Nanobody substitutions against a PABC domain

The target is the PABC domain of the cytoplasmic and nuclear polyadenylate-binding protein of Yarrowia lipolytica.

Target sequence: VADSISNALENAPEEQHKQLVGEALYPKVLAEKAIDGNAEFAGKITGMLLEMPIKEILEVIDDEEGLQAQINDAITAYNEYLN

Starting nanobody, numbered sequentially along the chain: EVQLVESGGGLVQPGGSLRLSCAASGRTISFFELAWYRQAPGKGRELVAGIAALGSTNYADSVKGRFTISRDNAKNTLYLQMNSLRPEDTAVYYCAAAEASDWRPGRVITSPYEYWGQGTLVTVSS

Predicted complex (target, then binder):
Amino acid sequence: VADSISNALENAPEEQHKQLVGEALYPKVLAEKAIDGNAEFAGKITGMLLEMPIKEILEVIDDEEGLQAQINDAITAYNEYLN
Amino acid sequence: EVQLVESGGGLVQPGGSLRLSCAASGRTISFFELAWYRQAPGKGRELVAGIAALGSTNYADSVKGRFTISRDNAKNTLYLQMNSLRPEDTAVYYCAAAEASDWRPGRVITSPYEYWGQGTLVTVSS
């Protein structure tokens, strides 16, 4: 998955890079039990993940356990923001 | 609404250190991108360092290796540790906050730094 994303980024303007990486991240976030299919919630979490350098995202996106940990951290942070 | 208040500025000799704090109130900062900017007399405001909601950091080239940005979400506070200070670091330092990005199919929403403190003066002079 990371290699496919990297190839897509090489063929796209830099301004589209976060959108393209988000297309790979969002379904994984949406599938989280804690998200429960909530599209708006998944969008907030995906947006938080995209604040990482894209290179770091690509290193973790095929690491199922590592990505899960990042998603959980983001959910925790957003829930604290919501109170 | 988030209110930001900076502290820790002062007069320090070249080579010295200061630690700036930015206390936030009104909402927790856990969903915010945070940054320090500075403005020297007669100059524009420039980014010094930024820190993402999940902790990734970035720095202006002029401060890399000397300054460290950090956040403590439990204390609702942003910090800037400034070491090896130089006269050219003299400026008013501002903390700033923006809500983290939001992603939707077909678009990315990025938030500008909407919340700013009133600033704290750092003077580096012998």

All structures and binding changes here are computed predictions, not measurements.

1. Could Phe31Arg weaken the interaction with the target? Result: Unlikely; predicted binding stays similar. In the binder's CDR1, Phe31 lies against target Lys44, Met48, Tyr78 and Tyr81. Arginine keeps these contacts and hydrogen-bonds to the Lys44 backbone, but brings a positive charge near that lysine. The gain and the cost may cancel, and Phe31 stays.

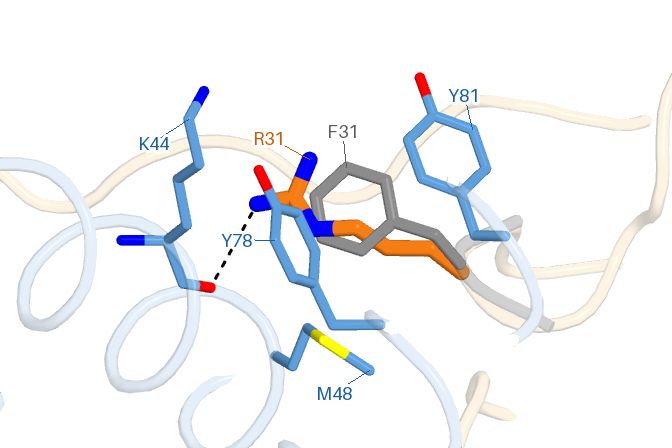
Phe31Arg, with the old side chain in gray, the new one in orange, and target Lys44, Met48, Tyr78 and Tyr81 in blue. Here and below, any dashes link polar atoms that lie close in one sampled model; only those that persist from model to model count as bonds in the text.

2. In what direction, if any, would Thr28Ser/Arg107Ile move binding? Result: Upward, in the prediction. In CDR1, Thr28 touches target Tyr81, whereas the smaller serine touches Glu80. In CDR3, isoleucine keeps the hydrogen bond from position 107 to target Gln19, which needs only the binder's backbone. These small differences do not explain the gain, and neither substitution can be credited alone. Both are carried forward.

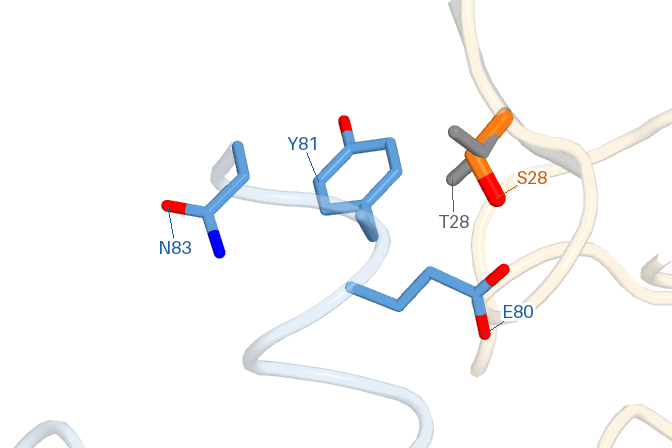
Thr28Ser, shown with target Glu80, Tyr81 and Asn83.

3. Where does the Ser28Thr/Ala100Pro variant stand relative to the best design so far? Result: Far behind in predicted binding. Beforehand, binder Ser28 touches target Glu80, and Ala100 in CDR3 only grazes target Met48 and Glu51. The variant cannot be placed reliably, so its contacts are unknown. Threonine was already tolerated at 28, which casts suspicion on proline and its constrained backbone. Neither is kept.

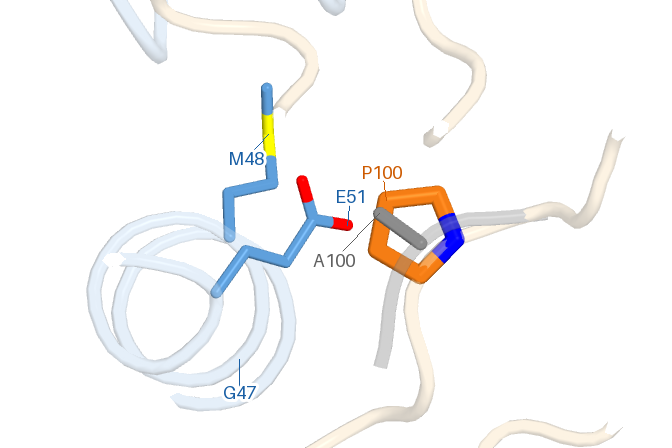
Ala100Pro, shown with target Gly47, Met48 and Glu51.

4. Is complex formation favoured or disfavoured by Ser30Lys/Val108Glu? Result: It is predicted to be strongly disfavoured. Ser30 in CDR1 hydrogen-bonds to the backbone of target Ala77 and Tyr81, while Val108 in CDR3 rests against target Lys18 and Gln19. No dependable complex emerges for the variant. Lysine may be too long for the serine's niche, or glutamate may spoil the valine's packing, but the two effects cannot be separated. Both are dropped.

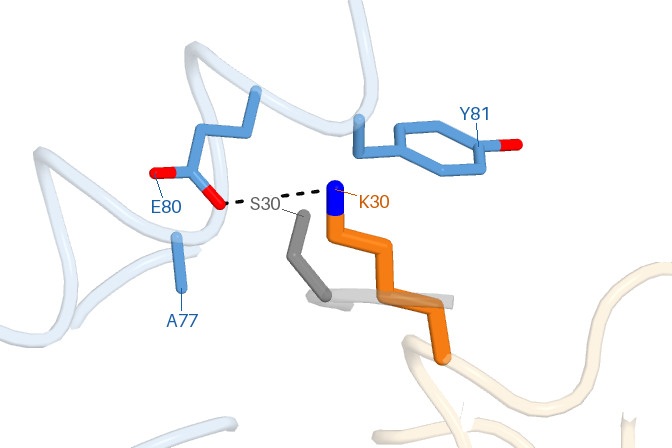
Ser30Lys, shown with target Ala77, Glu80 and Tyr81.

5. Could Glu33Arg weaken the interaction? Result: Unlikely; it is expected to strengthen it. Glu33 in CDR1 sits against target Glu51, putting two negative charges together. Arginine forms a salt bridge there instead, and turning repulsion into attraction is the likely reason for the gain. Glu51 also acquires a hydrogen bond from binder Ser101 while losing one from the backbone of binder Ala53. Arg33 is carried forward.

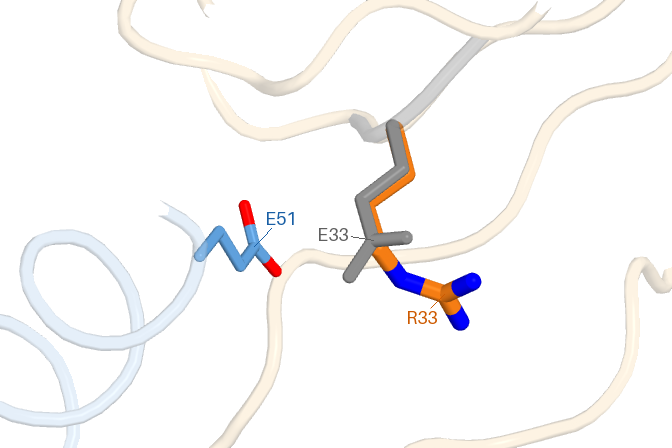
Glu33Arg, shown with target Glu51.

6. Which way, if at all, would Trp103Tyr move binding? Result: Slightly upward, as modelled. Both CDR3 rings lie against target Gly22, Tyr26, Thr46 and Leu50, and both residues make a backbone hydrogen bond with target Gly43. Tyrosine gives up target Gln19 and Glu23, and the loop loses further hydrogen bonds to Gln19, while binder Pro105 now meets Tyr26. The contacts do not clearly explain the small gain. Tyr103 is carried forward.

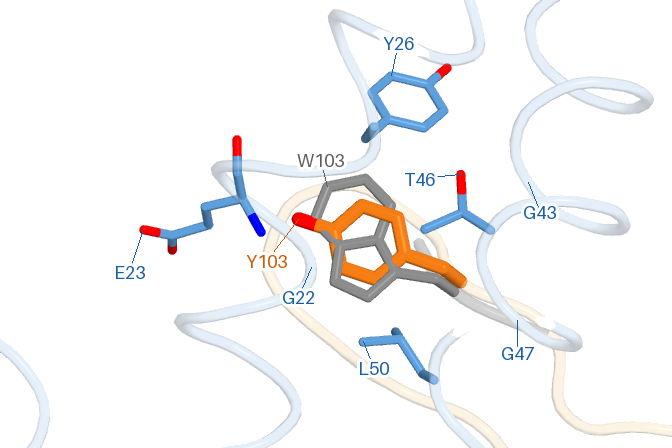
Trp103Tyr, shown with target Gly22, Glu23, Tyr26, Gly43, Thr46 and Leu50.

7. Where does Ser56Lys stand against the best design so far? Result: Slightly behind in computed binding. Ser56 in CDR2 hardly reaches the target, whereas lysine touches target Pro53 and forms a salt bridge with Glu56. Elsewhere, binder Ser28 loses contact with target Glu80. A bridge at the rim may not repay the cost of ordering and desolvating a flexible lysine. Ser56 stays.

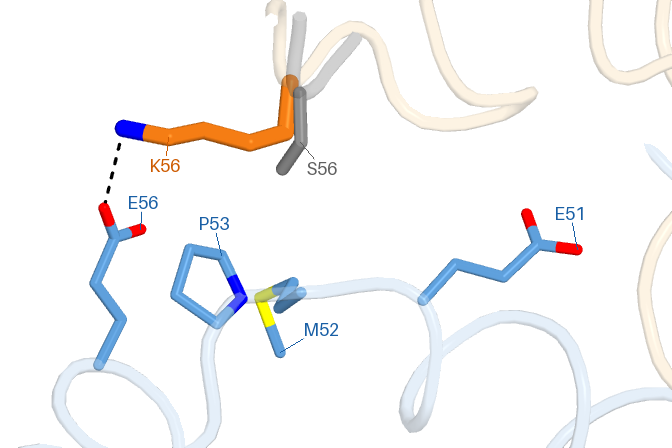
Ser56Lys, shown with target Glu51, Met52, Pro53 and Glu56.

8. Does Asp102Glu/Tyr103Trp favour or disfavour complex formation? Result: It slightly favours it in the prediction. In CDR3, Glu102 keeps the salt bridge to target Lys44. Trp103 regains target Glu23 and a hydrogen bond to the Gln19 backbone, while binder Pro105 leaves target Tyr26. This design differs from that of step 5 only by Asp102Glu, so the longer acid appears helpful alongside tryptophan, perhaps by reaching Lys44 more easily. Both substitutions are carried forward.

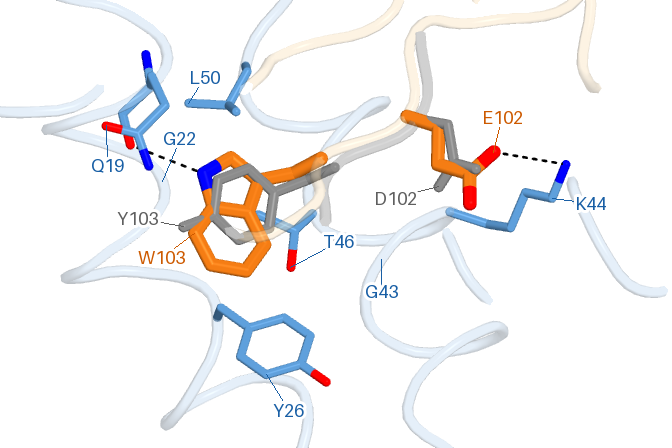
Asp102Glu/Tyr103Trp, shown with target Gln19, Gly22, Tyr26, Lys44, Thr46 and Leu50.

9. Could Ser101Glu weaken the interaction? Result: Unlikely; modelled binding is about the same. Ser101 in CDR3 lies against target Gly47 and hydrogen-bonds to Glu51 through both backbone and side chain. Glutamate gains a salt bridge to target Lys18, but replaces the side-chain bond to Glu51 with a meeting of like charges. These effects plausibly offset each other, and Ser101 stays.

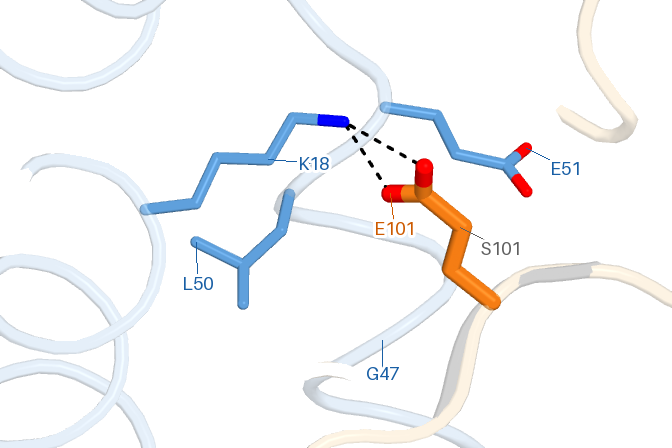
Ser101Glu, shown with target Lys18, Gly47, Leu50 and Glu51.

10. In what direction, if any, would Arg33Val/Ser101Gly shift binding? Result: Downward, by prediction. Binder Arg33 and Ser101 hold target Glu51 through a salt bridge and hydrogen bonds, while valine and glycine only brush it. Losing this polar grip probably explains the decline, though each substitution's share is unknown. Neither is kept.

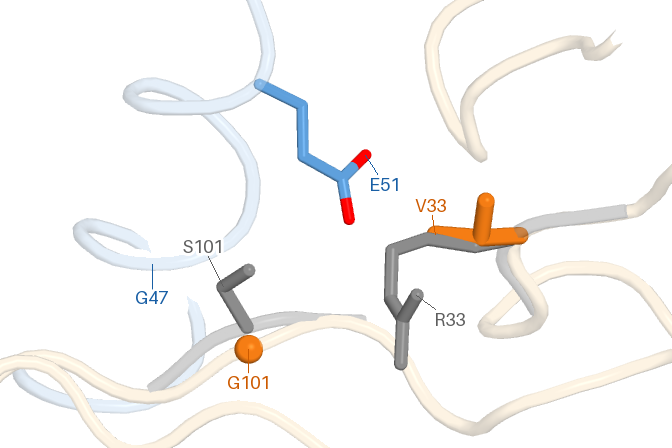
Arg33Val/Ser101Gly, shown with target Gly47 and Glu51.

11. How does Arg33His/Trp103Arg compare with the best design so far? Result: Its predicted binding falls far behind. There is no trustworthy model of this complex to inspect. Histidine, shorter and mostly neutral, is unlikely to preserve the salt bridge to target Glu51. Arginine at 103 would put a charge where an aromatic ring meets target Tyr26 and Leu50. Either could be responsible, and both are dropped.

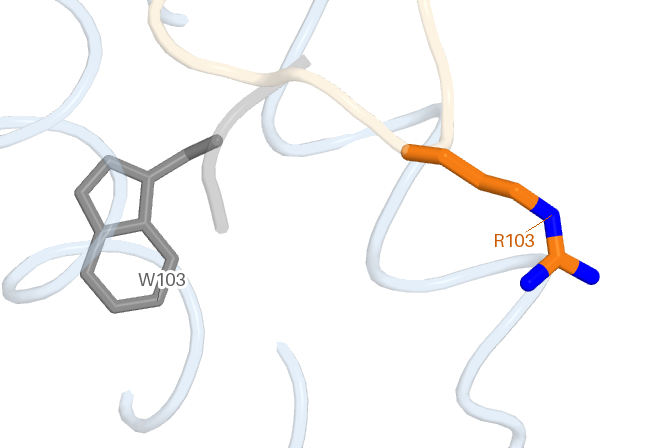
Trp103Arg, with the previous binder superimposed on the new pose.

12. Is complex formation favoured or disfavoured by Ser56Ala/Trp103Tyr? Result: Neither; the prediction is essentially unchanged. Alanine, like serine, makes only glancing contact from binder position 56. Tyr103 again preserves the contacts with target Gly22, Tyr26, Thr46 and Leu50 while giving up Gln19 and Glu23. Together with step 6, this suggests that either ring suits the site. Ser56 and Trp103 stay.

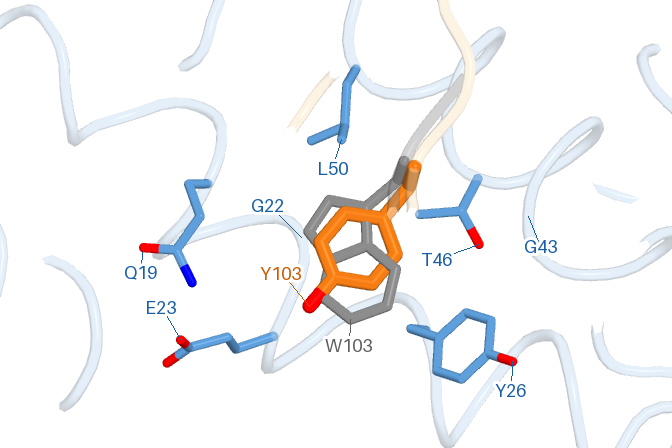
Trp103Tyr, shown with target Gln19, Gly22, Glu23, Tyr26, Thr46 and Leu50.

13. Could Ala100Pro/Trp103Tyr weaken the interaction? Result: Yes, it is predicted to weaken it greatly. Tyr103 makes its usual contacts and Pro100 settles against target Met48, but binder Ser30 loses its hold on target Ala77, and binder Ser28 leaves target Glu80. Tyrosine is tolerated in steps 6 and 12, whereas both Pro100 variants fare badly. Proline is therefore the likely cause, perhaps because it distorts CDR3 and shifts how the binder sits. Neither substitution is kept.

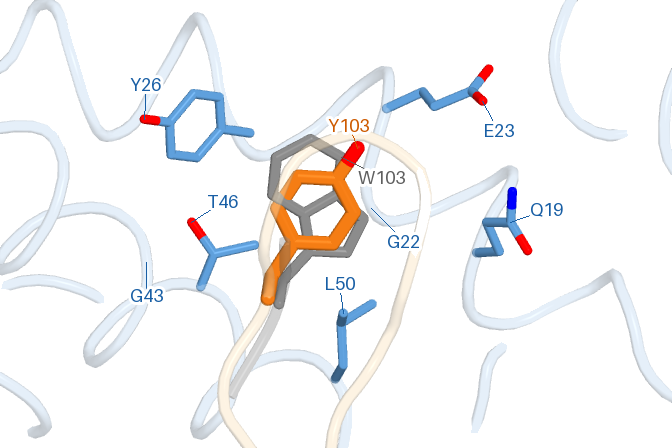
The Trp103Tyr substitution, shown with target Gln19, Gly22, Tyr26, Gly43, Thr46 and Leu50.

14. Which way, if at all, would Val108Tyr move binding? Result: Neither way; computed binding stays about level. Tyrosine keeps the valine's contacts with target Lys18 and Gln19, adds Gly47 and Leu50, and hydrogen-bonds to the Leu50 backbone. However, binder Ser28 and Ser30 lose target Glu80, and binder Ser101 loses Gly47. The larger side chain seems to trade contacts without net benefit, and Val108 stays.

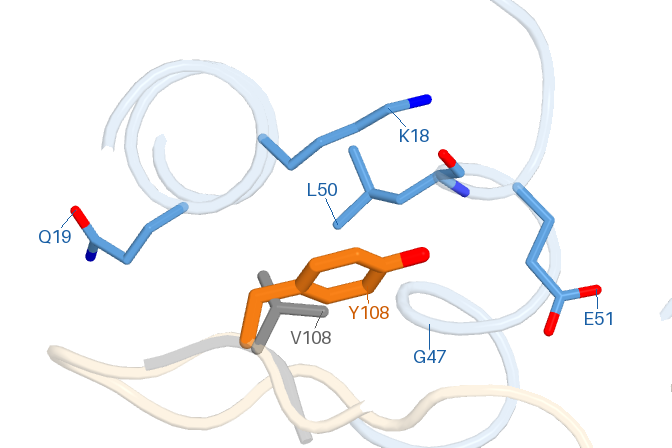
Val108Tyr, shown with target Lys18, Gln19, Gly47, Leu50 and Glu51.

The best design overall comes from step 8 and carries Thr28Ser/Glu33Arg/Asp102Glu/Arg107Ile. It is predicted to bind far better than the start, with a confidently modelled interface.

Final sequence: EVQLVESGGGLVQPGGSLRLSCAASGRSISFFRLAWYRQAPGKGRELVAGIAALGSTNYADSVKGRFTISRDNAKNTLYLQMNSLRPEDTAVYYCAAAEASEWRPGIVITSPYEYWGQGTLVTVSS

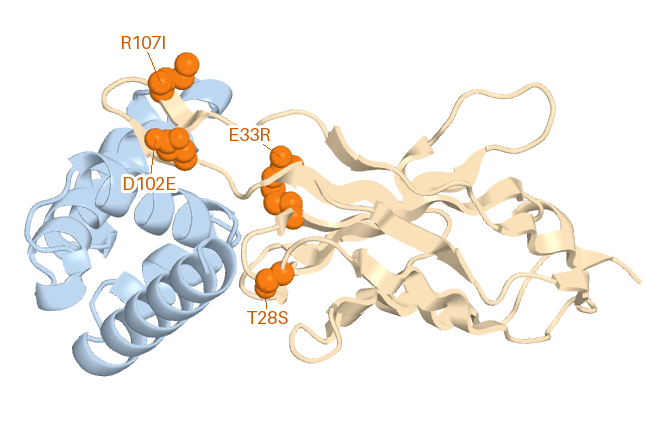
The final complex, with the target in pale blue, the binder in pale orange and side chains that differ from the start as orange spheres.

The predictions favour a binder that complements the target's charges at Glu51 and Lys44. Binder Arg33 pairs with Glu51, supported by the small, polar Ser101, and an acid at 102 pairs with Lys44, with glutamate apparently a little better than aspartate. They also favour an aromatic ring at binder position 103, either tryptophan or tyrosine, against target Gly22, Tyr26, Thr46 and Leu50.

In the rest of the modelled interface, the binder's hydrophobic Phe31 and Leu54 cover target Met48, although arginine also serves at 31. Binder Arg27, Ser30, Phe32 and Glu99 gather around target Tyr81, but none is tested alone. Ser28 and Ile107 are supported only as a pair.

The predictions argue against an acid at binder position 33, proline at 100, and stripping Glu51 of both Arg33 and Ser101. They weigh heavily against the pairs Ser30Lys/Val108Glu and Arg33His/Trp103Arg. Extra contacts from larger side chains at 56, 101 or 108 bring no predicted gain, so each new bond has to be weighed against what it displaces.